# Side-chain changes in a minibinder against a NUDIX hydrolase

The target was a NUDIX hydrolase from Paenibacillus.

Target sequence: MDNTQLLIRHNGISIYEEASGKVYYTKENHVSVVVLAKSGDQLLLIRQYRAAVDDYVIQLPGGGVGEEEDQESAARREMMEETGCTCGKLHYLGKLYPASWRCNEIAHVYYTG

Starting binder sequence: FELSEELLELAKILALKAQLADLNPDSTERDFSNNGDRSRRYKVIRVKRTPRRKKGNTEIEVLRVTFERIKQ

A model of the two together, with the target as the first chain:
């Protein structure tokens, strides 16, 4: 359908409106990783303030995959940056779409034990 | 590598992030169960918090959350 309109493009984000009035966006840098880090009965999480929801959230460590960065390298980098921890072997568990009704973000999930 | 039942249960627990938002640094018992079926339940034994750290302009707190499976 050619009833979808581009409303705005700014900093690698493009916002569209469908004929129904629904709005979604796309990001050029839309790929991220998250790490489920478990050792025995201990789970490693992060807590941070998120302006978009004006609240603190508890999440898995993770973040965006950089240009020319492979996903596993991004997972190791984000673990070190966010938690100060190194990872042993990473096992890929698959991908998910965090909010497919609203945007094109992809999260790749890794496990380390 | 086979995804274990325990990893699947932990993934479901993470989807209930609100339950972790109220944790204290000392042991806190809280049951996590899957959708009303015969549940595998975990109690939170400990939440250890680190001092805030920065990642760029963002402050991040690391939580080390210890879980124990509840025997039935």
């Amino acid at each position: 359908m050619d009833n979808t309109q581009l409303l705005i493009r700014h900093n690698g984000i493009s916002i569209y409106e469908e004929a129904s009035g629904k709005v979604y966006y796309t990001k050029e840098n839309h790929v991220s990783v998250v790490v489920l880090a478990k050792s025995g009965d201990q789970l490693l999480l992060i807590r941070q303030y998120r302006a978009a929801v004006d609240d603190y959230v508890i999440q898995l460590p993770g973040g965006g995959v950089g240009e020319e960065e492979d996903q596993e390298s991004a997972a190791r980098r984000e673990m070190m940056e966010e938690t100060g921890c190194t990872c042993g072997k990473l096992h890929y568990l698959g991908k998910l779409y965090p909010a497919s009704w609203r945007c094109n973000e992809i999260a790749h999930v890794y496990y380390t034990g | 590598f086979e995804l274990s039942e325990e990893l699947l249960e932990l993934a479901k627990i993470l989807a209930l992030k609100a339950q972790l938002a109220d944790l204290n640094p000392d042991s806190t018992e809280r049951d996590f169960s899957n959708n009303g079926d015969r549940s595998r339940r975990y109690k939170v034994i400990r939440v250890k918090r680190t001092p805030r750290r920065k990642k760029g302009n963002t402050e991040i707190e690391v939580l080390r959350v210890t879980f124990e499976r509840i025997k039935q």

All structures and binding effects described here were computed with a model, not measured.

## Step 1

The binder mutation Glu61→Met, in strand 3, left the modelled interface about the same, and the starting design remained the parent. Glutamate had packed against target Arg47 and formed a salt bridge with it. Methionine kept only the hydrogen bond between the two backbones, which suggested that the charge pair was dispensable in this setting.

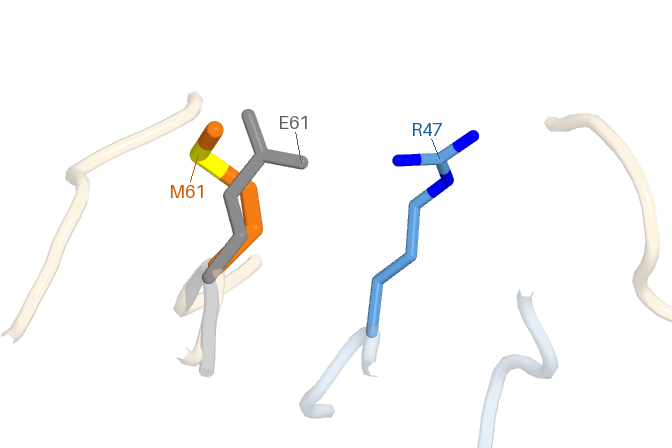
Glu61→Met beside target Arg47, with the old side chain in gray, the new one in orange and the target in blue. In every panel, a dashed line is a polar contact in that particular model; some don't hold up in repeat predictions, and the text doesn't count them.

## Step 2

With Leu7→Phe, Val62→Phe and Arg64→Asn, the modelled interface deteriorated, and the parent was kept. In the parent, Leu7 of helix 1 lay against target Lys38 and Tyr111, while Val62 and Arg64 of strand 3 both touched target Leu44. The variant could not be placed reliably. The aromatic rings may have been too bulky, but there were no dependable contacts to test that idea.

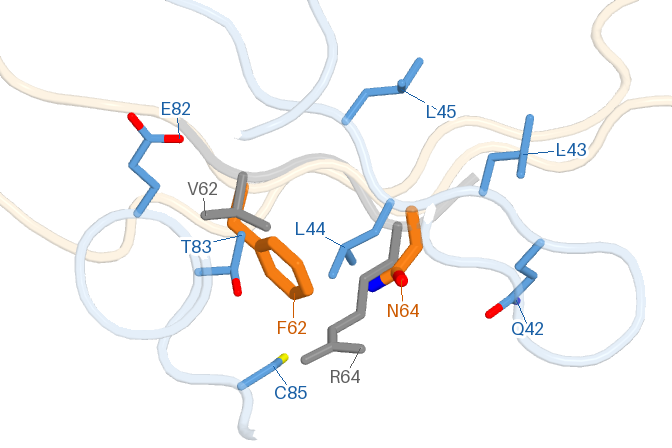
Val62→Phe and Arg64→Asn, with target residues including Gln42, Leu44 and Thr83.

## Step 3

Thr58→His, in strand 3, made no appreciable difference to the modelled interface and was not adopted. Threonine's contact with target Gln48 disappeared, as did a hydrogen bond from binder Arg53 to the backbone of target Glu81. Neither seemed essential.

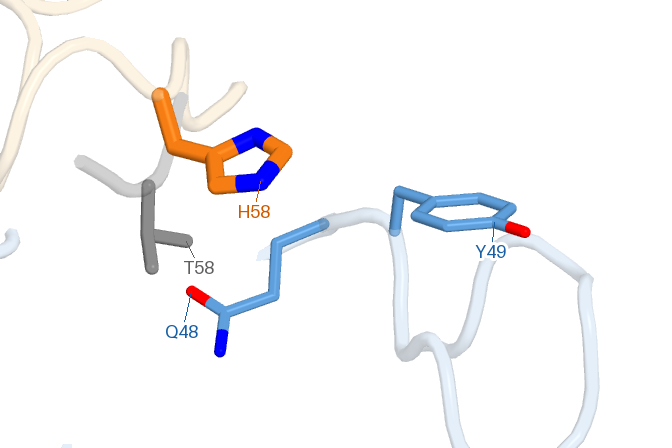
Thr58→His near target Gln48 and Tyr49.

## Step 4

Ala18→Pro, in helix 2, improved the modelled interface and gave a new parent. Alanine had made no lasting contact, whereas proline packed against target Gln59. Binder Leu23 reached target Ile58, and target Asp41 gained bonds to binder Arg46 and Thr66 while losing its backbone bond to binder Phe67. Proline restricts the backbone, so it may have helped position the helix as well as adding surface.

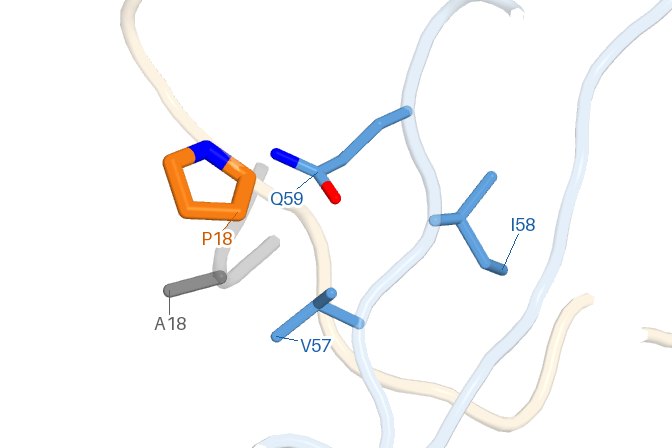
Ala18→Pro with target Val57, Ile58 and Gln59, the old binder laid onto the new pose.

## Step 5

After Thr66→Val in strand 3, the modelled interface was much as before, so threonine stayed. Valine, similar in shape but lacking a hydroxyl, lost the hydrogen bond to the backbone of target Asp41 and packed against that residue and Gln42. Binder Leu16 also met target Leu96. The gains may have offset the loss.

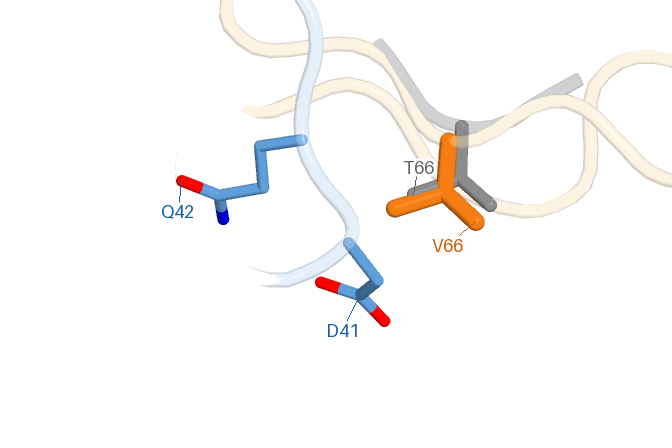
Thr66→Val beside target Asp41 and Gln42.

## Step 6

Phe1→Met, Glu61→Asp and Leu63→Tyr together caused the modelled interface to deteriorate and were discarded. At the binder's N terminus, methionine lost the ring's packing against target His91 and Tyr111. In strand 3, Asp61 preserved both bonds to target Arg47, and Tyr63 kept leucine's partners. The lost aromatic contact or a poorer fit of the larger tyrosine could have been responsible, but the mutations were not separated.

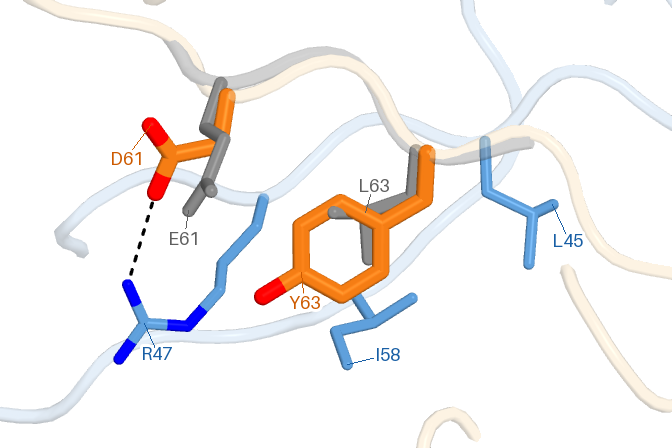
Leu63→Tyr and Glu61→Asp with target Leu45, Arg47 and Ile58.

## Step 7

Thr58→His, now tried in the parent carrying Pro18, again left the modelled interface essentially unchanged and was not kept. The contact with target Gln48 vanished once more, while binder Leu16 picked up target Leu96. The same result in two backgrounds suggested that threonine's packing contributed little.

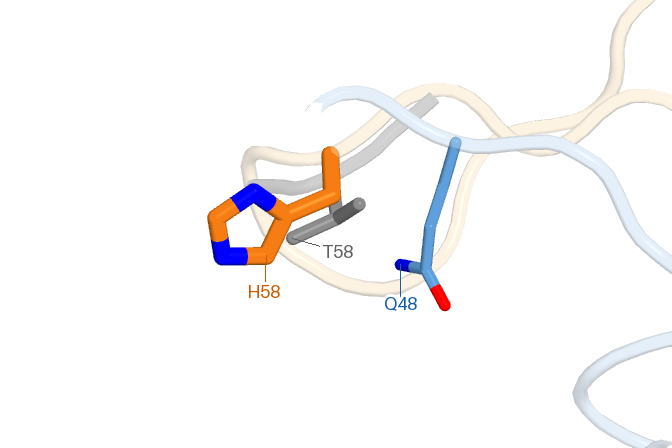
Thr58→His beside target Gln48.

## Step 8

The modelled interface improved with Ser4→Lys and Lys12→Gln, both in helix 1, and the pair was carried forward. Unlike serine, Lys4 packed against target Leu93, as lysine's long hydrocarbon stem allows. Gln12 maintained the contact with target Leu96.

Binder Leu7, Leu8 and Leu10 gained contacts with target Leu93, Val109 and Leu36, respectively, while binder Phe1 and Leu3 gave up some packing. The helix appeared to sit better on this nonpolar surface, though neither mutation could be credited alone.

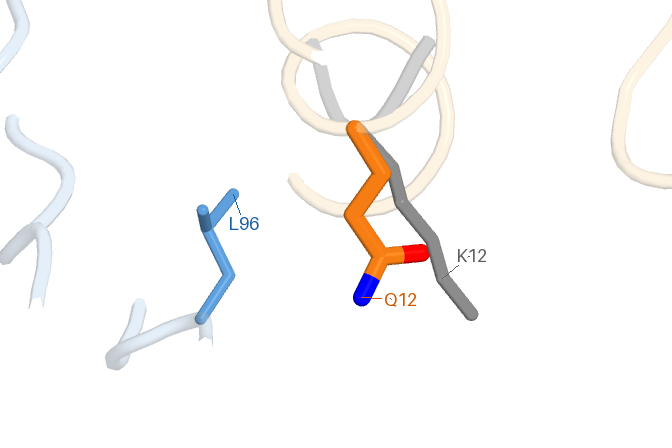
Lys12→Gln beside target Leu96.

## Step 9

When Lys4→Glu, Glu59→Lys and Glu61→Gln were combined, the modelled interface deteriorated, and the parent stood. Glu4 no longer touched target Leu93, and the newly gained contacts of binder Leu7, Leu8 and Leu10 were lost. In strand 3, residue 59 stayed peripheral, and Gln61 lost the salt bridge to target Arg47. Because losing that bridge had been tolerated in step 1, the loosened helix seemed the likelier cause.

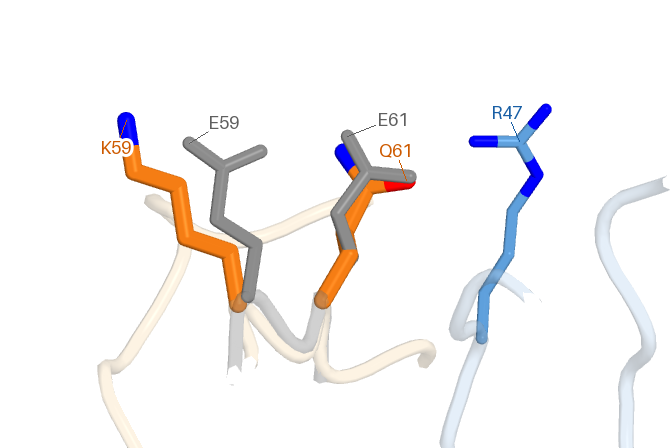
Glu61→Gln and Glu59→Lys near target Arg47.

## Step 10

Leu7→Arg, Ala15→Ser and Leu20→Met worsened the modelled interface and were dropped. In helix 1, Arg7 still touched target Leu36, Leu93 and Tyr111 but lost Lys38, and Ser15 only grazed target Val34, Leu60 and Leu96. In helix 2, Met20 packed more closely on target Ile58. A positive charge near a lysine and a hydroxyl facing nonpolar residues were both plausible liabilities.

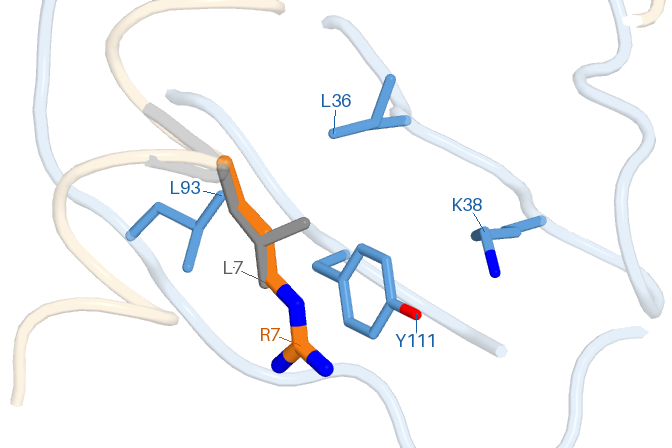
Leu7→Arg among target Leu36, Lys38, Leu93 and Tyr111.

## Step 11

With the single loop mutation Pro25→Leu, the modelled interface deteriorated, so the parent was retained. Neither residue held a contact with the target, leaving no local explanation. Farther away, some contacts formed, but binder Leu10 lost target Leu36 and Lys38, and binder Leu14 lost target Leu43. The effect was presumably indirect.

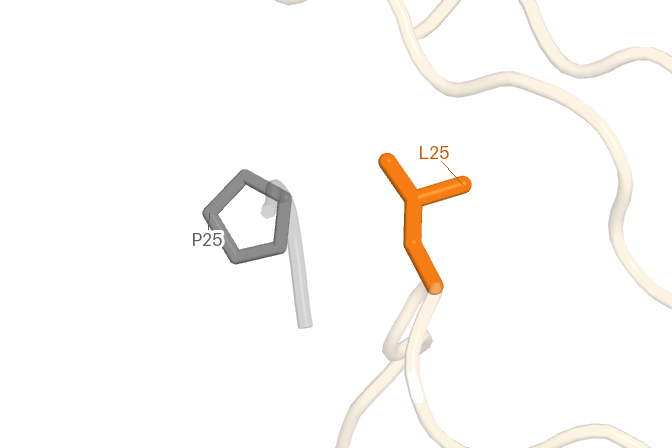
Pro25→Leu, with the old binder laid onto the new pose and no target residue near enough to draw.

## Step 12

The modelled interface deteriorated under Leu10→Pro, Leu14→Val and Leu20→Thr, and none was kept. In helix 1, Pro10 lost target Leu36 and Lys38, and Val14 lost target Leu43 and Leu60. Thr20 only brushed the target, and the binder shifted its pose. Proline within a helix breaks backbone hydrogen bonding, and valine has less reach than leucine, so either could have unseated helix 1.

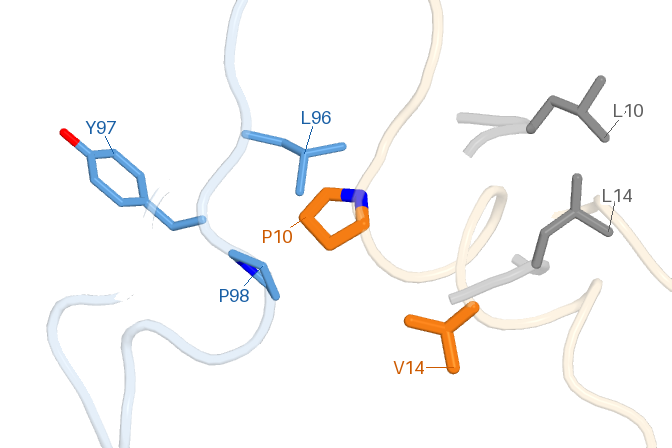
Leu14→Val and Leu10→Pro with target Leu96, Tyr97 and Pro98, the old binder laid onto the new pose.

## Step 13

Leu14→Ile, Pro25→Leu and Phe67→Ile improved the modelled interface, and all three entered the parent. Ile14 kept target Leu60 and exchanged Leu43 for Leu45. In strand 3, Ile67 touched less of the target than phenylalanine had, but retained the backbone bond to target Asp41 and the packing on Leu43. Binder Lys55 gained a salt bridge to target Glu81.

Leu25, unfavorable alone in step 11, now lay against target Arg47 and Ile58. Its contacts evidently depended on the accompanying mutations, although its own share of the gain was unknown.

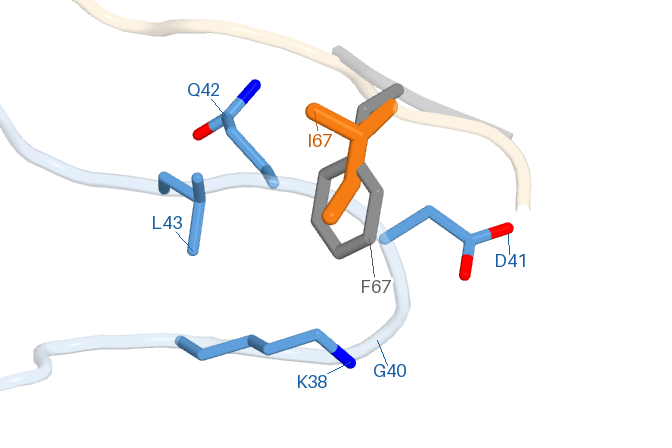
Phe67→Ile with target residues including Lys38, Asp41, Gln42 and Leu43.

## Step 14

With Pro51→Ala, Glu59→Pro and Glu61→Asp, the modelled interface improved, and this variant became the parent. Ala51, in strand 2, made no steady contact, and Pro59 remained marginal. The shorter Asp61 kept the backbone bond and salt bridge to target Arg47.

Binder Arg49 and Arg52 no longer sat close to that arginine, which may have eased repulsion. However, the same relief and the same aspartate had appeared in the unfavorable step 6, so neither guaranteed a gain.

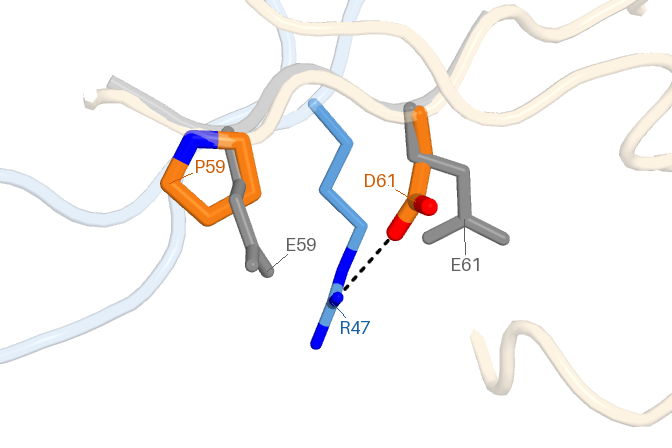
Glu61→Asp and Glu59→Pro beside target Arg47.

## Step 15

Ile14→Lys, Ala21→Arg and Val65→Ala made the modelled interface deteriorate sharply and were rejected. In the parent, Ile14 of helix 1 and Val65 of strand 3 converged on target Leu45, while Ala21 of helix 2 skimmed target Tyr56. No reliable pose emerged for the variant. Adding a charge to this nonpolar cluster while trimming its valine could have disrupted the packing of helix and strand at once.

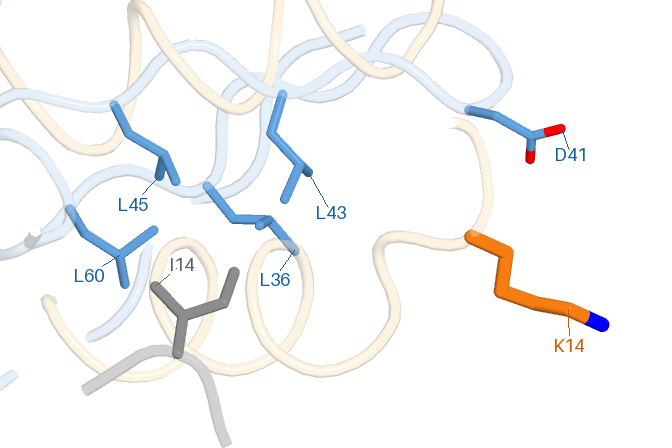
Ile14→Lys with target residues including Leu43, Leu45 and Leu60, the variant laid onto the earlier design's pose.

## Step 16

The combination of Leu10→Tyr, Ile14→Met and Leu20→Val gave a poorer modelled interface and was set aside. Locally, Tyr10 added a hydrogen bond to target Lys38, Met14 added target Leu43, and Val20 packed on target Ile58. Yet binder Glu2 lost its salt bridge to target Lys38, and binder Lys4 and Leu8 lost target Leu93 and Val109, respectively. Accommodating the new side chains may have loosened the start of helix 1.

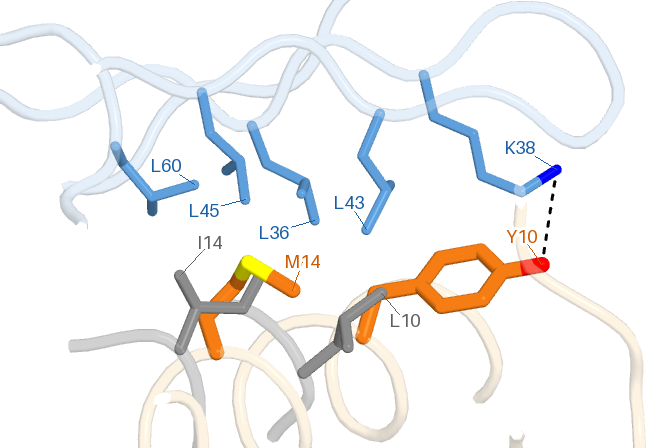
Ile14→Met and Leu10→Tyr with target Leu36, Lys38, Leu43, Leu45 and Leu60.

## Step 17

Glu2→Thr, Ala15→Ile and Asn24→Thr improved the modelled interface and were carried forward. Ile15, in helix 1, reached target Leu60 where alanine had made no steady contact. Neither loop threonine engaged the target, and the salt bridge from Glu2 to target Lys38 was lost. Among other shifts, binder Leu8 gained target Leu96, and binder Pro18 gained target Val57. Better nonpolar filling by Ile15 was a reasonable explanation, though it was not tested alone.

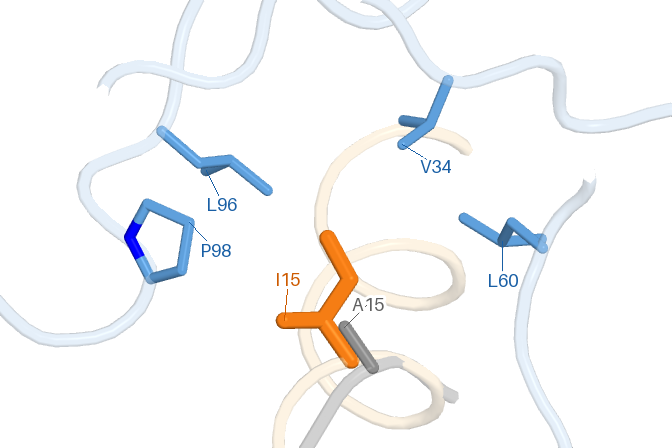
Ala15→Ile among target Val34, Leu60, Leu96 and Pro98.

## Step 18

Following Leu20→Met, Asp61→Gly and Ile67→Met, the modelled interface deteriorated, and the parent was kept. Both methionines preserved their predecessors' contacts. Gly61 retained the backbone bond to target Arg47 but lost the salt bridge, and binder Glu68 came near the like-charged target Asp41. Since methionine at position 61 had managed without the bridge, glycine's flexibility in a strand or the new repulsion may have mattered more.

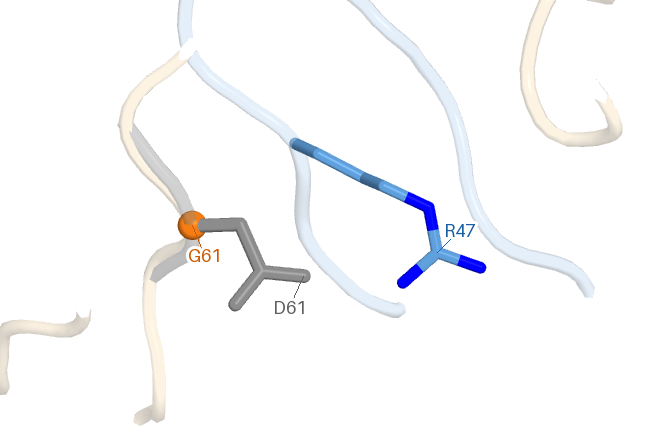
Asp61→Gly beside target Arg47.

## What the predictions favored

The best design came from step 17 and combined the mutations of steps 4, 8, 13, 14 and 17. Its modelled interface was confidently predicted and far better than that of the starting design.

Final binder sequence: FTLKEELLELAQIIILKPQLADLTLDSTERDFSNNGDRSRRYKVIRVKRTARRKKGNTPIDVLRVTIERIKQ

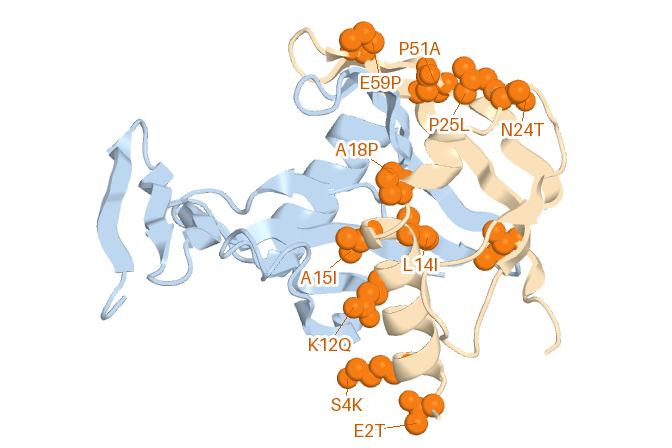
The final complex, with the target in pale blue, the binder in pale orange and the side chains that differ from the start as orange spheres.

The predictions favored a binder strand paired with a target strand. Binder residues 61, 63, 65 and 67 formed backbone hydrogen bonds with target Arg47, Leu45, Leu43 and Asp41, respectively, supported by aliphatic side chains at binder positions 60, 62, 63, 65 and 67. An acidic residue at 61 complemented target Arg47, although methionine was tolerated. From strand 2, binder Arg53 bonded to the backbone of target Met80 and Glu81, and binder Lys55 paired with target Glu78 and Glu82.

They also favored aliphatic packing from the helices. Binder Leu7, Leu8, Leu10, Ile14 and Ile15 covered the target's leucine-rich surface, including Leu36, Leu45, Leu60, Leu93 and Leu96, with the long polar side chains of binder Lys4 and Gln12 alongside. Binder Pro18 and Leu20 met target Val57 and Ile58, and that proline was the only mutation shown to help on its own.

The changes to avoid were inferred mostly from combined mutations and so were less certain. They included charge at binder positions 7 and 14, proline at 10, shortened side chains at 14 and 65, glycine at 61, and aromatic replacements at 7, 10, 62 and 63. Overall, the predictions favored an intact paired strand and medium-sized nonpolar side chains that kept helix 1 seated along its length.